Substitutions in a nanobody against a bacterial PIN domain-containing protein

The target is a PIN domain-containing protein from bacteria: MILDAGFLISVDRGDEAARSFLEAAKRAGRALHTTHPVVAQVWRNGARQARLARLLSSAVTTHALDNGVAVGLILEASGTNDVVAAHLVITALRLGHDVLTGDVSDIGHLAKVVGPTAPTVHAWP

The starting nanobody, numbered sequentially and not by an antibody scheme: QVQLQESGGGLVQPGSSLRLSCAASGFNIVLFDMHWVRQAPGKGPEWVSSIKYDGSEKNYATSVKGRFSISRDNPSKTLYLQMNSLRPEDSAVYYCAAEQGLIEGRPPFEYDYRGQGTQVTVSS

Backbone model:
Amino acid sequence: MILDAGFLISVDRGDEAARSFLEAAKRAGRALHTTHPVVAQVWRNGARQARLARLLSSAVTTHALDNGVAVGLILEASGTNDVVAAHLVITALRLGHDVLTGDVSDIGHLAKVVGPTAPTVHAWP
Amino acid sequence: QVQLQESGGGLVQPGSSLRLSCAASGFNIVLFDMHWVRQAPGKGPEWVSSIKYDGSEKNYATSVKGRFSISRDNPSKTLYLQMNSLRPEDSAVYYCAAEQGLIEGRPPFEYDYRGQGTQVTVSS
């Protein structure tokens, strides 16, 4: 499961739904992933973000933006400019994982450009 | 509906040229590695050429190198094969095929999508 900023913010706030999701994922042995650009959108002050810090250090694999050409190509094909969203979709595609997103419209549009091999997009919350 | 549709085949004399096209519909080829594969009657499939999704690498089977040229046009969702100096042994049904360019280590001929093919016949 690839996690976006909306989910990470929910964890940071201590939201019960996010805690329940993380517990269910742990019991099921579900691999959790995010991206460094997504982390950059939500990280401000580690002293005030203990829940997020614990999540990122222990339960989640964070992927670098190391395929800028693929990101650029999908942005051109989709007519959009959100590098972070495009990188998220490409990371999900490369890993063969679904996306959990607070922005189903924008992520769904990018996934449509990828076509039938695109990751499944799930709404958060 | 996802579809790859080849065109441009025909009956030609040895030494002639043909340009094959493959039009994609129902998906965008932008992140796909694209291939040409051919199959003659009574033979197994033969890989002919490939082009990476970013255009960084073009590859050719030894039997066509120097005579065939692969290209792609992402805006029109189209793959091309320019075939020059055609020989009788080039006679086959030519298929275009697509595989996700971000996923590596796939077995040969196991593409995500393949077209119906276009017949190329080279004879005097």

Nothing here comes from a binding experiment; structures and outcomes alike are computed predictions.

Are the nanobody substitutions E99R, I103R and Y113F, all in CDR3, good or bad for binding? Good, the prediction says. I103 only grazes target L93, whereas the longer R103 reaches target G96, and its neighbor E104 now rests against target R94 with a backbone-to-backbone hydrogen bond. F113 keeps the tyrosine's contact with target T117 and adds P116, a natural partner for an aromatic ring. Binder L102 also picks up target A70, while position 99 has no lasting contact either way. The credit cannot be divided among the three, and all enter the template, the best design so far, from which each new variant is made.

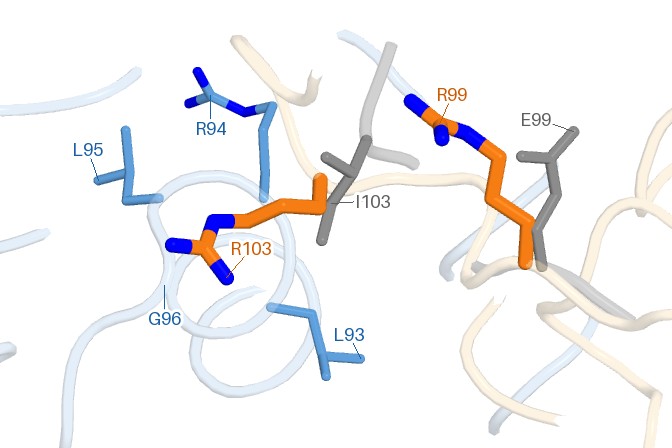
I103R and E99R with target L93, R94, L95 and G96, showing old side chains in gray, new ones in orange and target residues in blue. Each close-up shows one of several predicted models, with close polar atoms joined by dashes; a bond that most other predictions lack is treated as absent in the text.

Is the effect of Y53N, L102I and D112S on affinity enhancing, neutral or detrimental? It is predicted to be strongly detrimental, so the template stays. In the template, Y53 in CDR2 hydrogen-bonds to target N67 and covers A70 and L73, L102 sits against target A70, I90 and L93, and D112 touches target T117. The variant cannot be placed reliably on the target, so its contacts are unknown. Losing a ring and reshaping the leucine may spoil the fit to this helical surface.

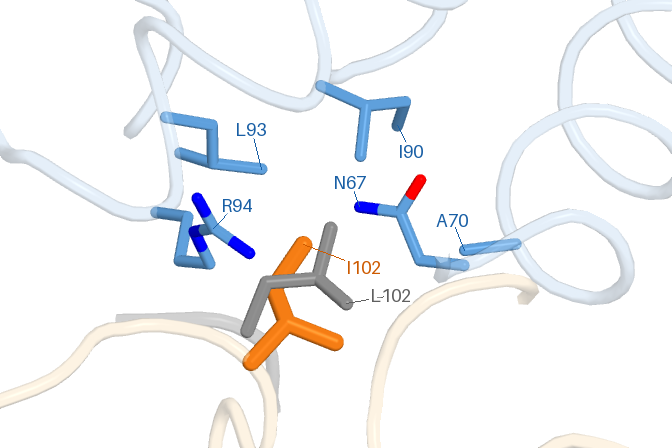
L102I with target N67, A70, I90, L93 and R94.

Does binding get worse or better with F32D and L102D? Much worse, by prediction. Binder F32 in CDR1 leans on target T117, and L102 covers a nonpolar patch. With aspartate at both positions, no credible complex emerges. Burying charges where hydrophobic side chains sat is probably costly, though this variant cannot separate the two.

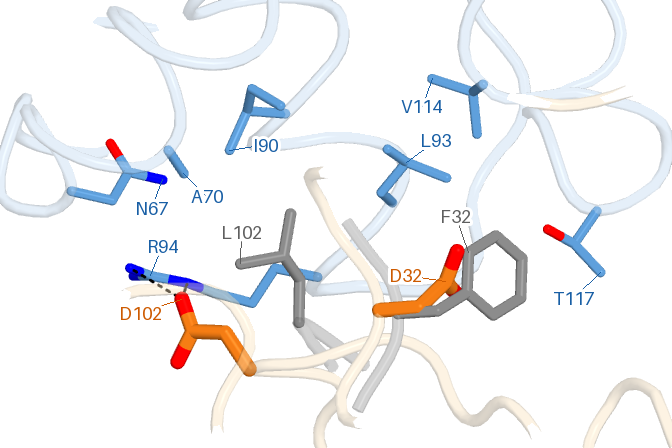
L102D and F32D with target A70, I90, L93, V114 and T117.

Good or bad for binding: F27H with F113V? Bad, in the model. In CDR1, F27 only brushes target V114 and P116, while H27 meets G115 and hydrogen-bonds to the target backbone at K112. The small V113 of the binder, however, gives up the ring's hold on target P116 and T117, and binder Q100 and L102 both stop packing against target L93, although Q100 gains T117. The lost packing may outweigh the new bond.

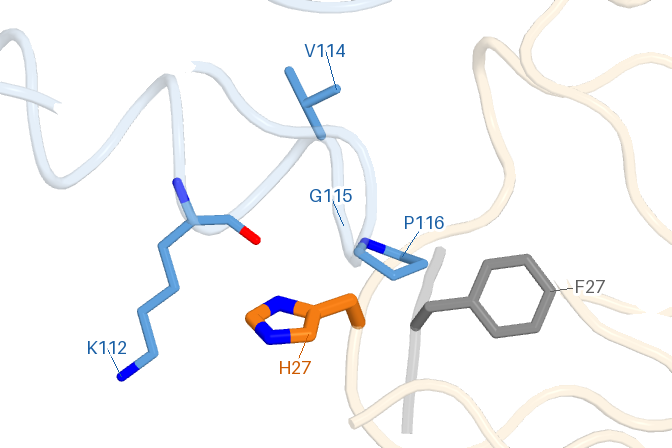
F27H with target K112, V114, G115 and P116.

How would you classify F32Y: enhancing, neutral or detrimental? Enhancing, by prediction. The ring still lies against target T117, and the added hydroxyl lets it hydrogen-bond to T117 and the backbone of V114. Two other hydrogen bonds appear, from binder N28 and Q100 to the target backbone at V113 and L93 respectively. Tyrosine seems to suit this spot because it satisfies polar groups without sacrificing packing. Y32 joins the template.

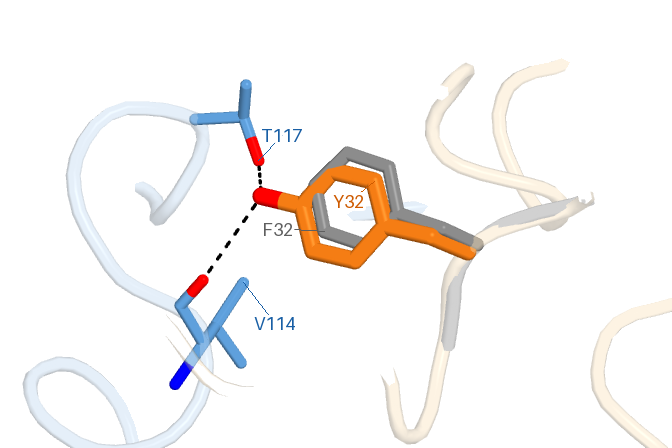
F32Y with target V114 and T117.

Can you tell me whether binding gets worse or better with F27Y and N28S? Worse, according to the prediction. Y27 settles against target K112, G115 and P116, where the phenylalanine makes only light contact with this stretch. But N28 has a backbone hydrogen bond and packing with target V113, and S28 here merely skims A77, V113 and V114. Binder Q100 also loses its bond to target L93. More contact at one position apparently fails to pay for the lost backbone bonds.

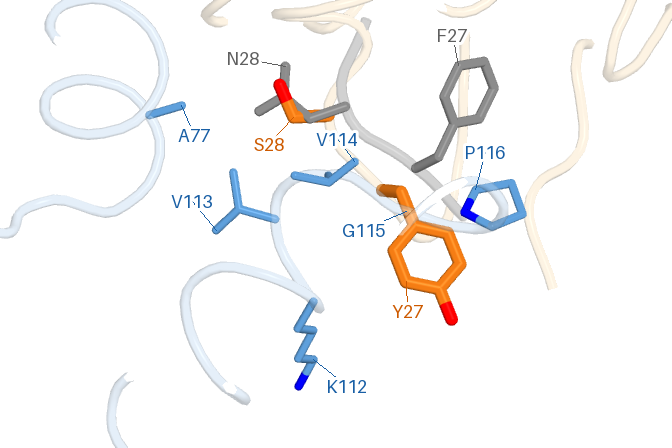
F27Y and N28S with target A77 and K112 through P116.

Is L102D alone good or bad for binding? Very bad, as modelled. The aspartate finds polar partners, a hydrogen bond to target N67 and a salt bridge with R94, but abandons A70, I90 and L93. Binder R103 gains contact with target R94, while E104 loses its salt bridge to that arginine and N28 its backbone bond to target V113. The likely lesson is that polar bonds at the edge of a hydrophobic patch cannot replace covering it.

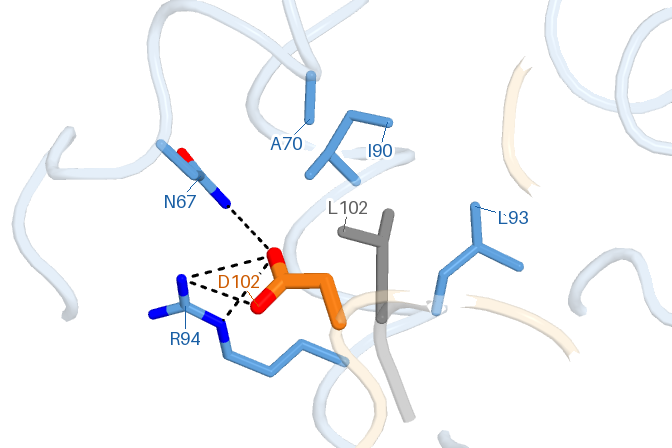
L102D with target N67, A70, I90, L93 and R94.

Is F27Y by itself enhancing, neutral or detrimental? Detrimental to predicted affinity. The tyrosine presses more firmly on target G115 and P116 than phenylalanine does, yet binder N28 loses its backbone bond to target V113. That bond is missing in both variants carrying Y27, which suggests that accommodating the hydroxyl shifts CDR1.

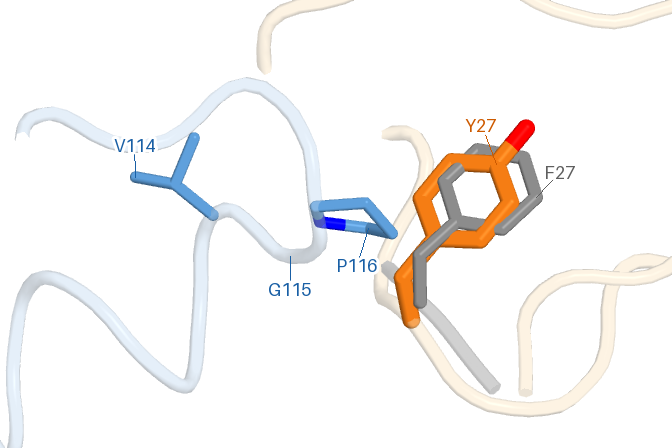
F27Y with target V114, G115 and P116.

Does the variant with Q100N, P108E and F113Y bind worse or better? Worse, the model suggests. The shorter N100 keeps the hydrogen bond to the backbone of target L93 but no longer packs there. Y113 hydrogen-bonds to target T117 but leaves P116, and position 108 has no stable contact before or after. Although binder L102 gains target R94, E104 loses its packing and backbone bond there, and Y32 its packing against target T117. These scattered losses may explain the result, but no single substitution can be blamed.

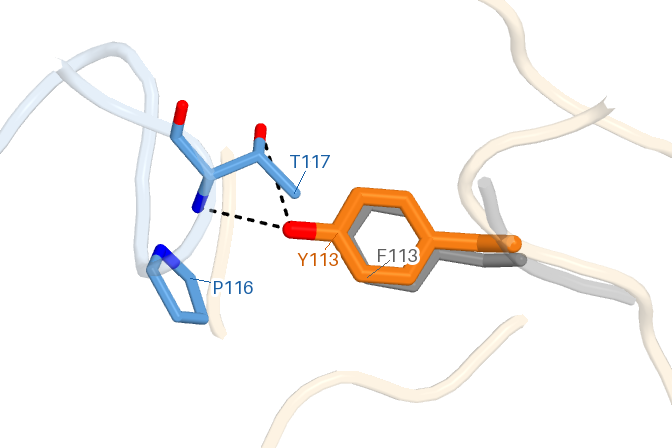
F113Y with target P116 and T117.

Good or bad for binding: N28S alone? Neither, as far as the prediction can tell, and the template keeps N28. Like asparagine, serine touches target V113 and preserves the hydrogen bond to it, which uses only main-chain atoms. Binder F27 gains target P116, while target T117 gains binder Q100 and loses F113. This points to F27Y as the harmful member of the earlier pair.

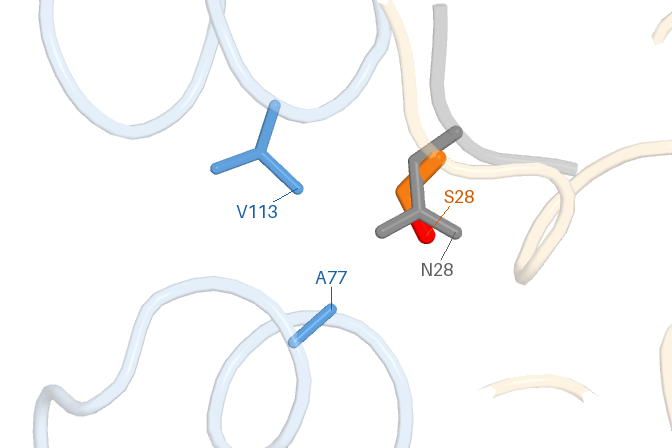
N28S with target A77 and V113.

Are L102T, R103F and F113Y together enhancing, neutral or detrimental? Severely detrimental, in the calculation. The original residues contact target A70, I90 and L93, target G96, and target P116 and T117 respectively; the variant yields no trustworthy arrangement to compare. A threonine too short and polar for the leucine's patch is one plausible cause among the three.

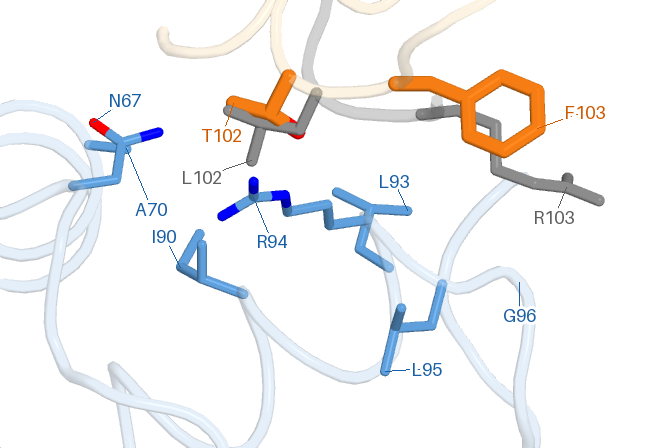
L102T and R103F with target A70, I90, L93, R94 and G96.

Is binding worse or better with L31I, Y32I and D54M? It is expected to be far worse. L31 spans target A70, I74 and I90, whereas I31 keeps only I74 and turns to V114. I32 cannot make the tyrosine's side-chain hydrogen bonds and scarcely reaches target T117. In CDR2, M54 firms up the aspartate's faint contact with target V69, but binder V30 loses target L73. The damage probably lies in CDR1, though no substitution is isolated.

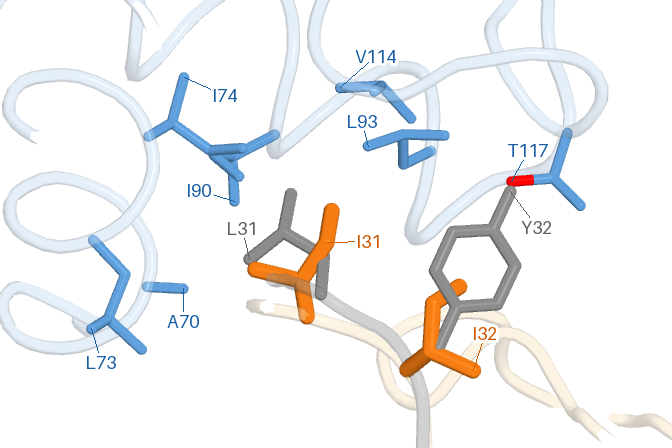
L31I and Y32I with target A70, I74, I90, V114 and T117.

Is N28S with Y111L good or bad for binding? Good, by prediction, and both enter the template. S28 keeps the backbone bond to target V113 without the asparagine's packing. Binder F27 now lies along target V114, G115 and P116, while F113 lets go of target T117. Since N28S alone is neutral, Y111L seems to make the difference, by itself or with the serine. Neither residue at this CDR3 position holds a contact with the target, so the contacts do not show how.

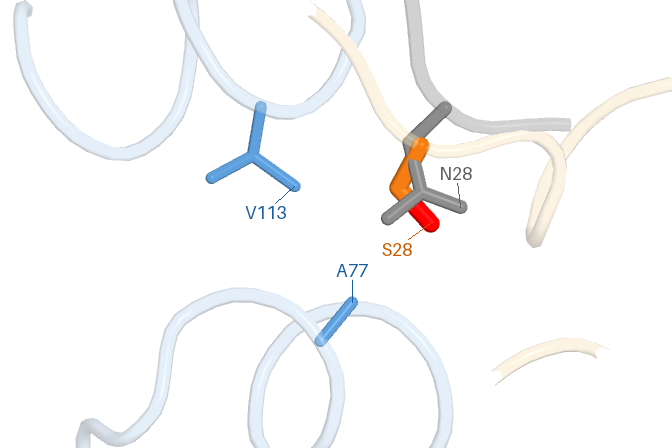
N28S beside target A77 and V113.

How do L31V, D54G and L102D rate together: enhancing, neutral or detrimental? Highly detrimental to modelled affinity. In the template, both leucines cover target A70 and I90, while D54 hardly meets target V69 and L73. The variant's position on the target is too uncertain to assign contacts. L102D is very harmful alone and may suffice to explain this, so the other two cannot be judged.

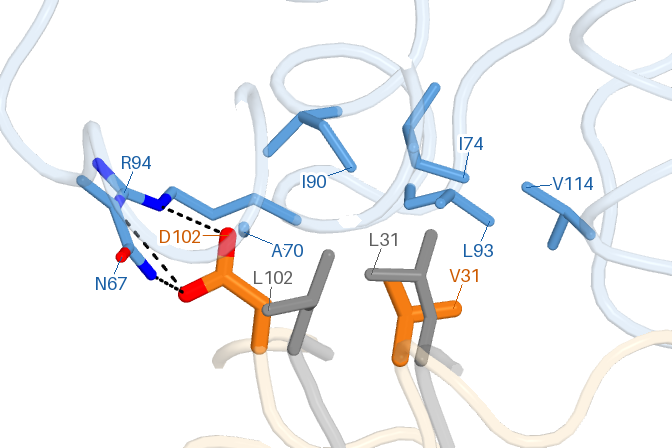
L31V and L102D with target A70, I74, I90, L93 and R94.

Does binding get worse or better with S28F? Worse, the model says. The backbone bond to target V113 survives, and the ring adds packing against A77 and V113, but neighboring binder F27 loses target V114. A bulky side chain may crowd CDR1, although the contacts account for this only weakly.

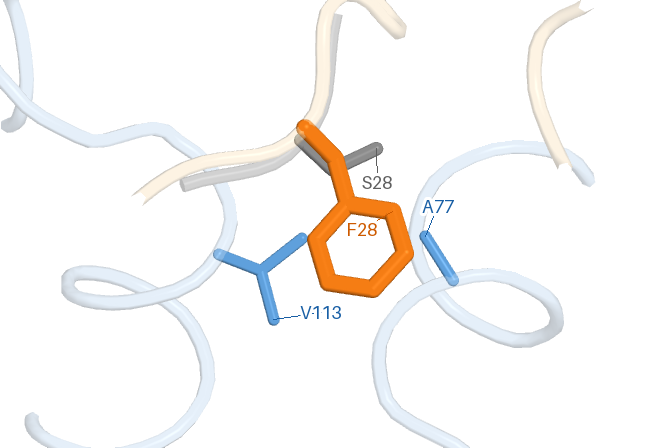
S28F with target A77 and V113.

Good or bad for binding: R103I with F113Y? Very bad, by prediction. Both restore starting residues. Position 103 trades target G96 for L93, and Y113 touches target P116 as the phenylalanine does. Binder S28 gains packing with target V113 and Q100 a hydrogen bond to target T117, but F27 loses target V114 and G115, and Y32 its bond to the T117 backbone. The CDR3 changes may therefore disturb CDR1, though their shares cannot be separated.

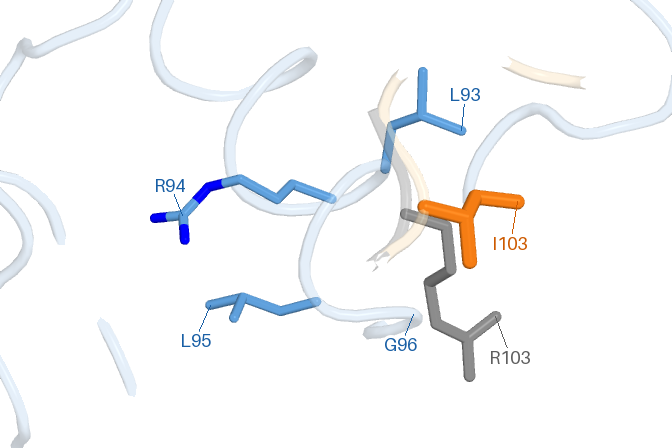
R103I with target L93, R94, L95 and G96.

Is V30L with L102D enhancing, neutral or detrimental? Sharply detrimental, as computed. In the template, V30 in CDR1 rests on target L73 and A77, and L102 on target A70, I90 and L93. No dependable complex is predicted for the variant. The aspartate is again the likely cause, leaving the effect of V30L unknown.

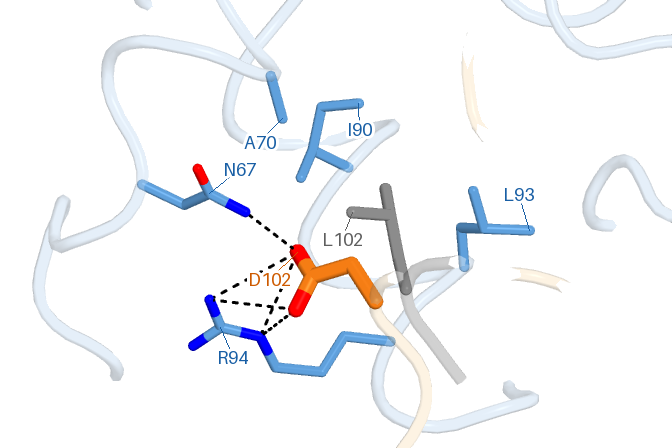
L102D with target N67, A70, I90, L93 and R94.

The best design overall carries N28S, F32Y, E99R, I103R, Y111L and Y113F. It has a confidently modelled interface and is predicted to bind far better than the starting nanobody: QVQLQESGGGLVQPGSSLRLSCAASGFSIVLYDMHWVRQAPGKGPEWVSSIKYDGSEKNYATSVKGRFSISRDNPSKTLYLQMNSLRPEDSAVYYCAARQGLREGRPPFELDFRGQGTQVTVSS

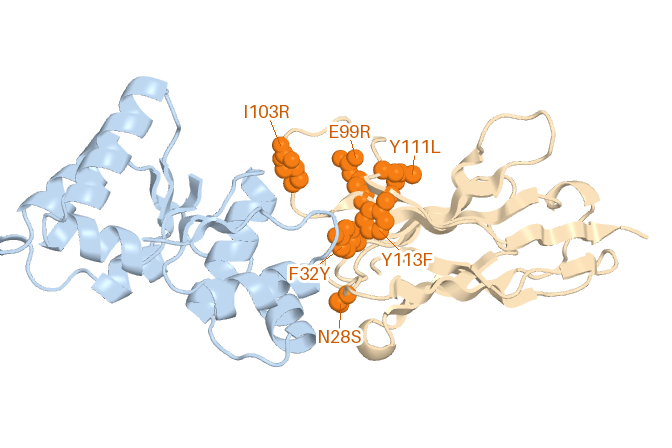
The whole final complex, with the target in pale blue, the binder in pale orange and side chains that differ from the start as orange spheres.

What does this target want from a binder? The predictions favor hydrophobic cover for its helices: binder L102 on target A70, I90 and L93, supported by binder V30, L31 and Y53 across target A70, L73, I74, A77 and I90. Along target V113 to T117, they favor binder Y32 for packing and hydrogen bonds, phenylalanine at 27 and 113, and a small residue at 28 that keeps its backbone bond. Around target L93 to G96, they favor the long polar side chains of binder Q100, R103 and E104, the last forming a salt bridge with target R94.

Above all, the predictions argue against a negative charge at binder position 102; every variant replacing that leucine fares far worse, though only aspartate is tested alone. They also disfavor tyrosine at 27 and phenylalanine at 28, where added contact comes with a loss at the neighboring residue.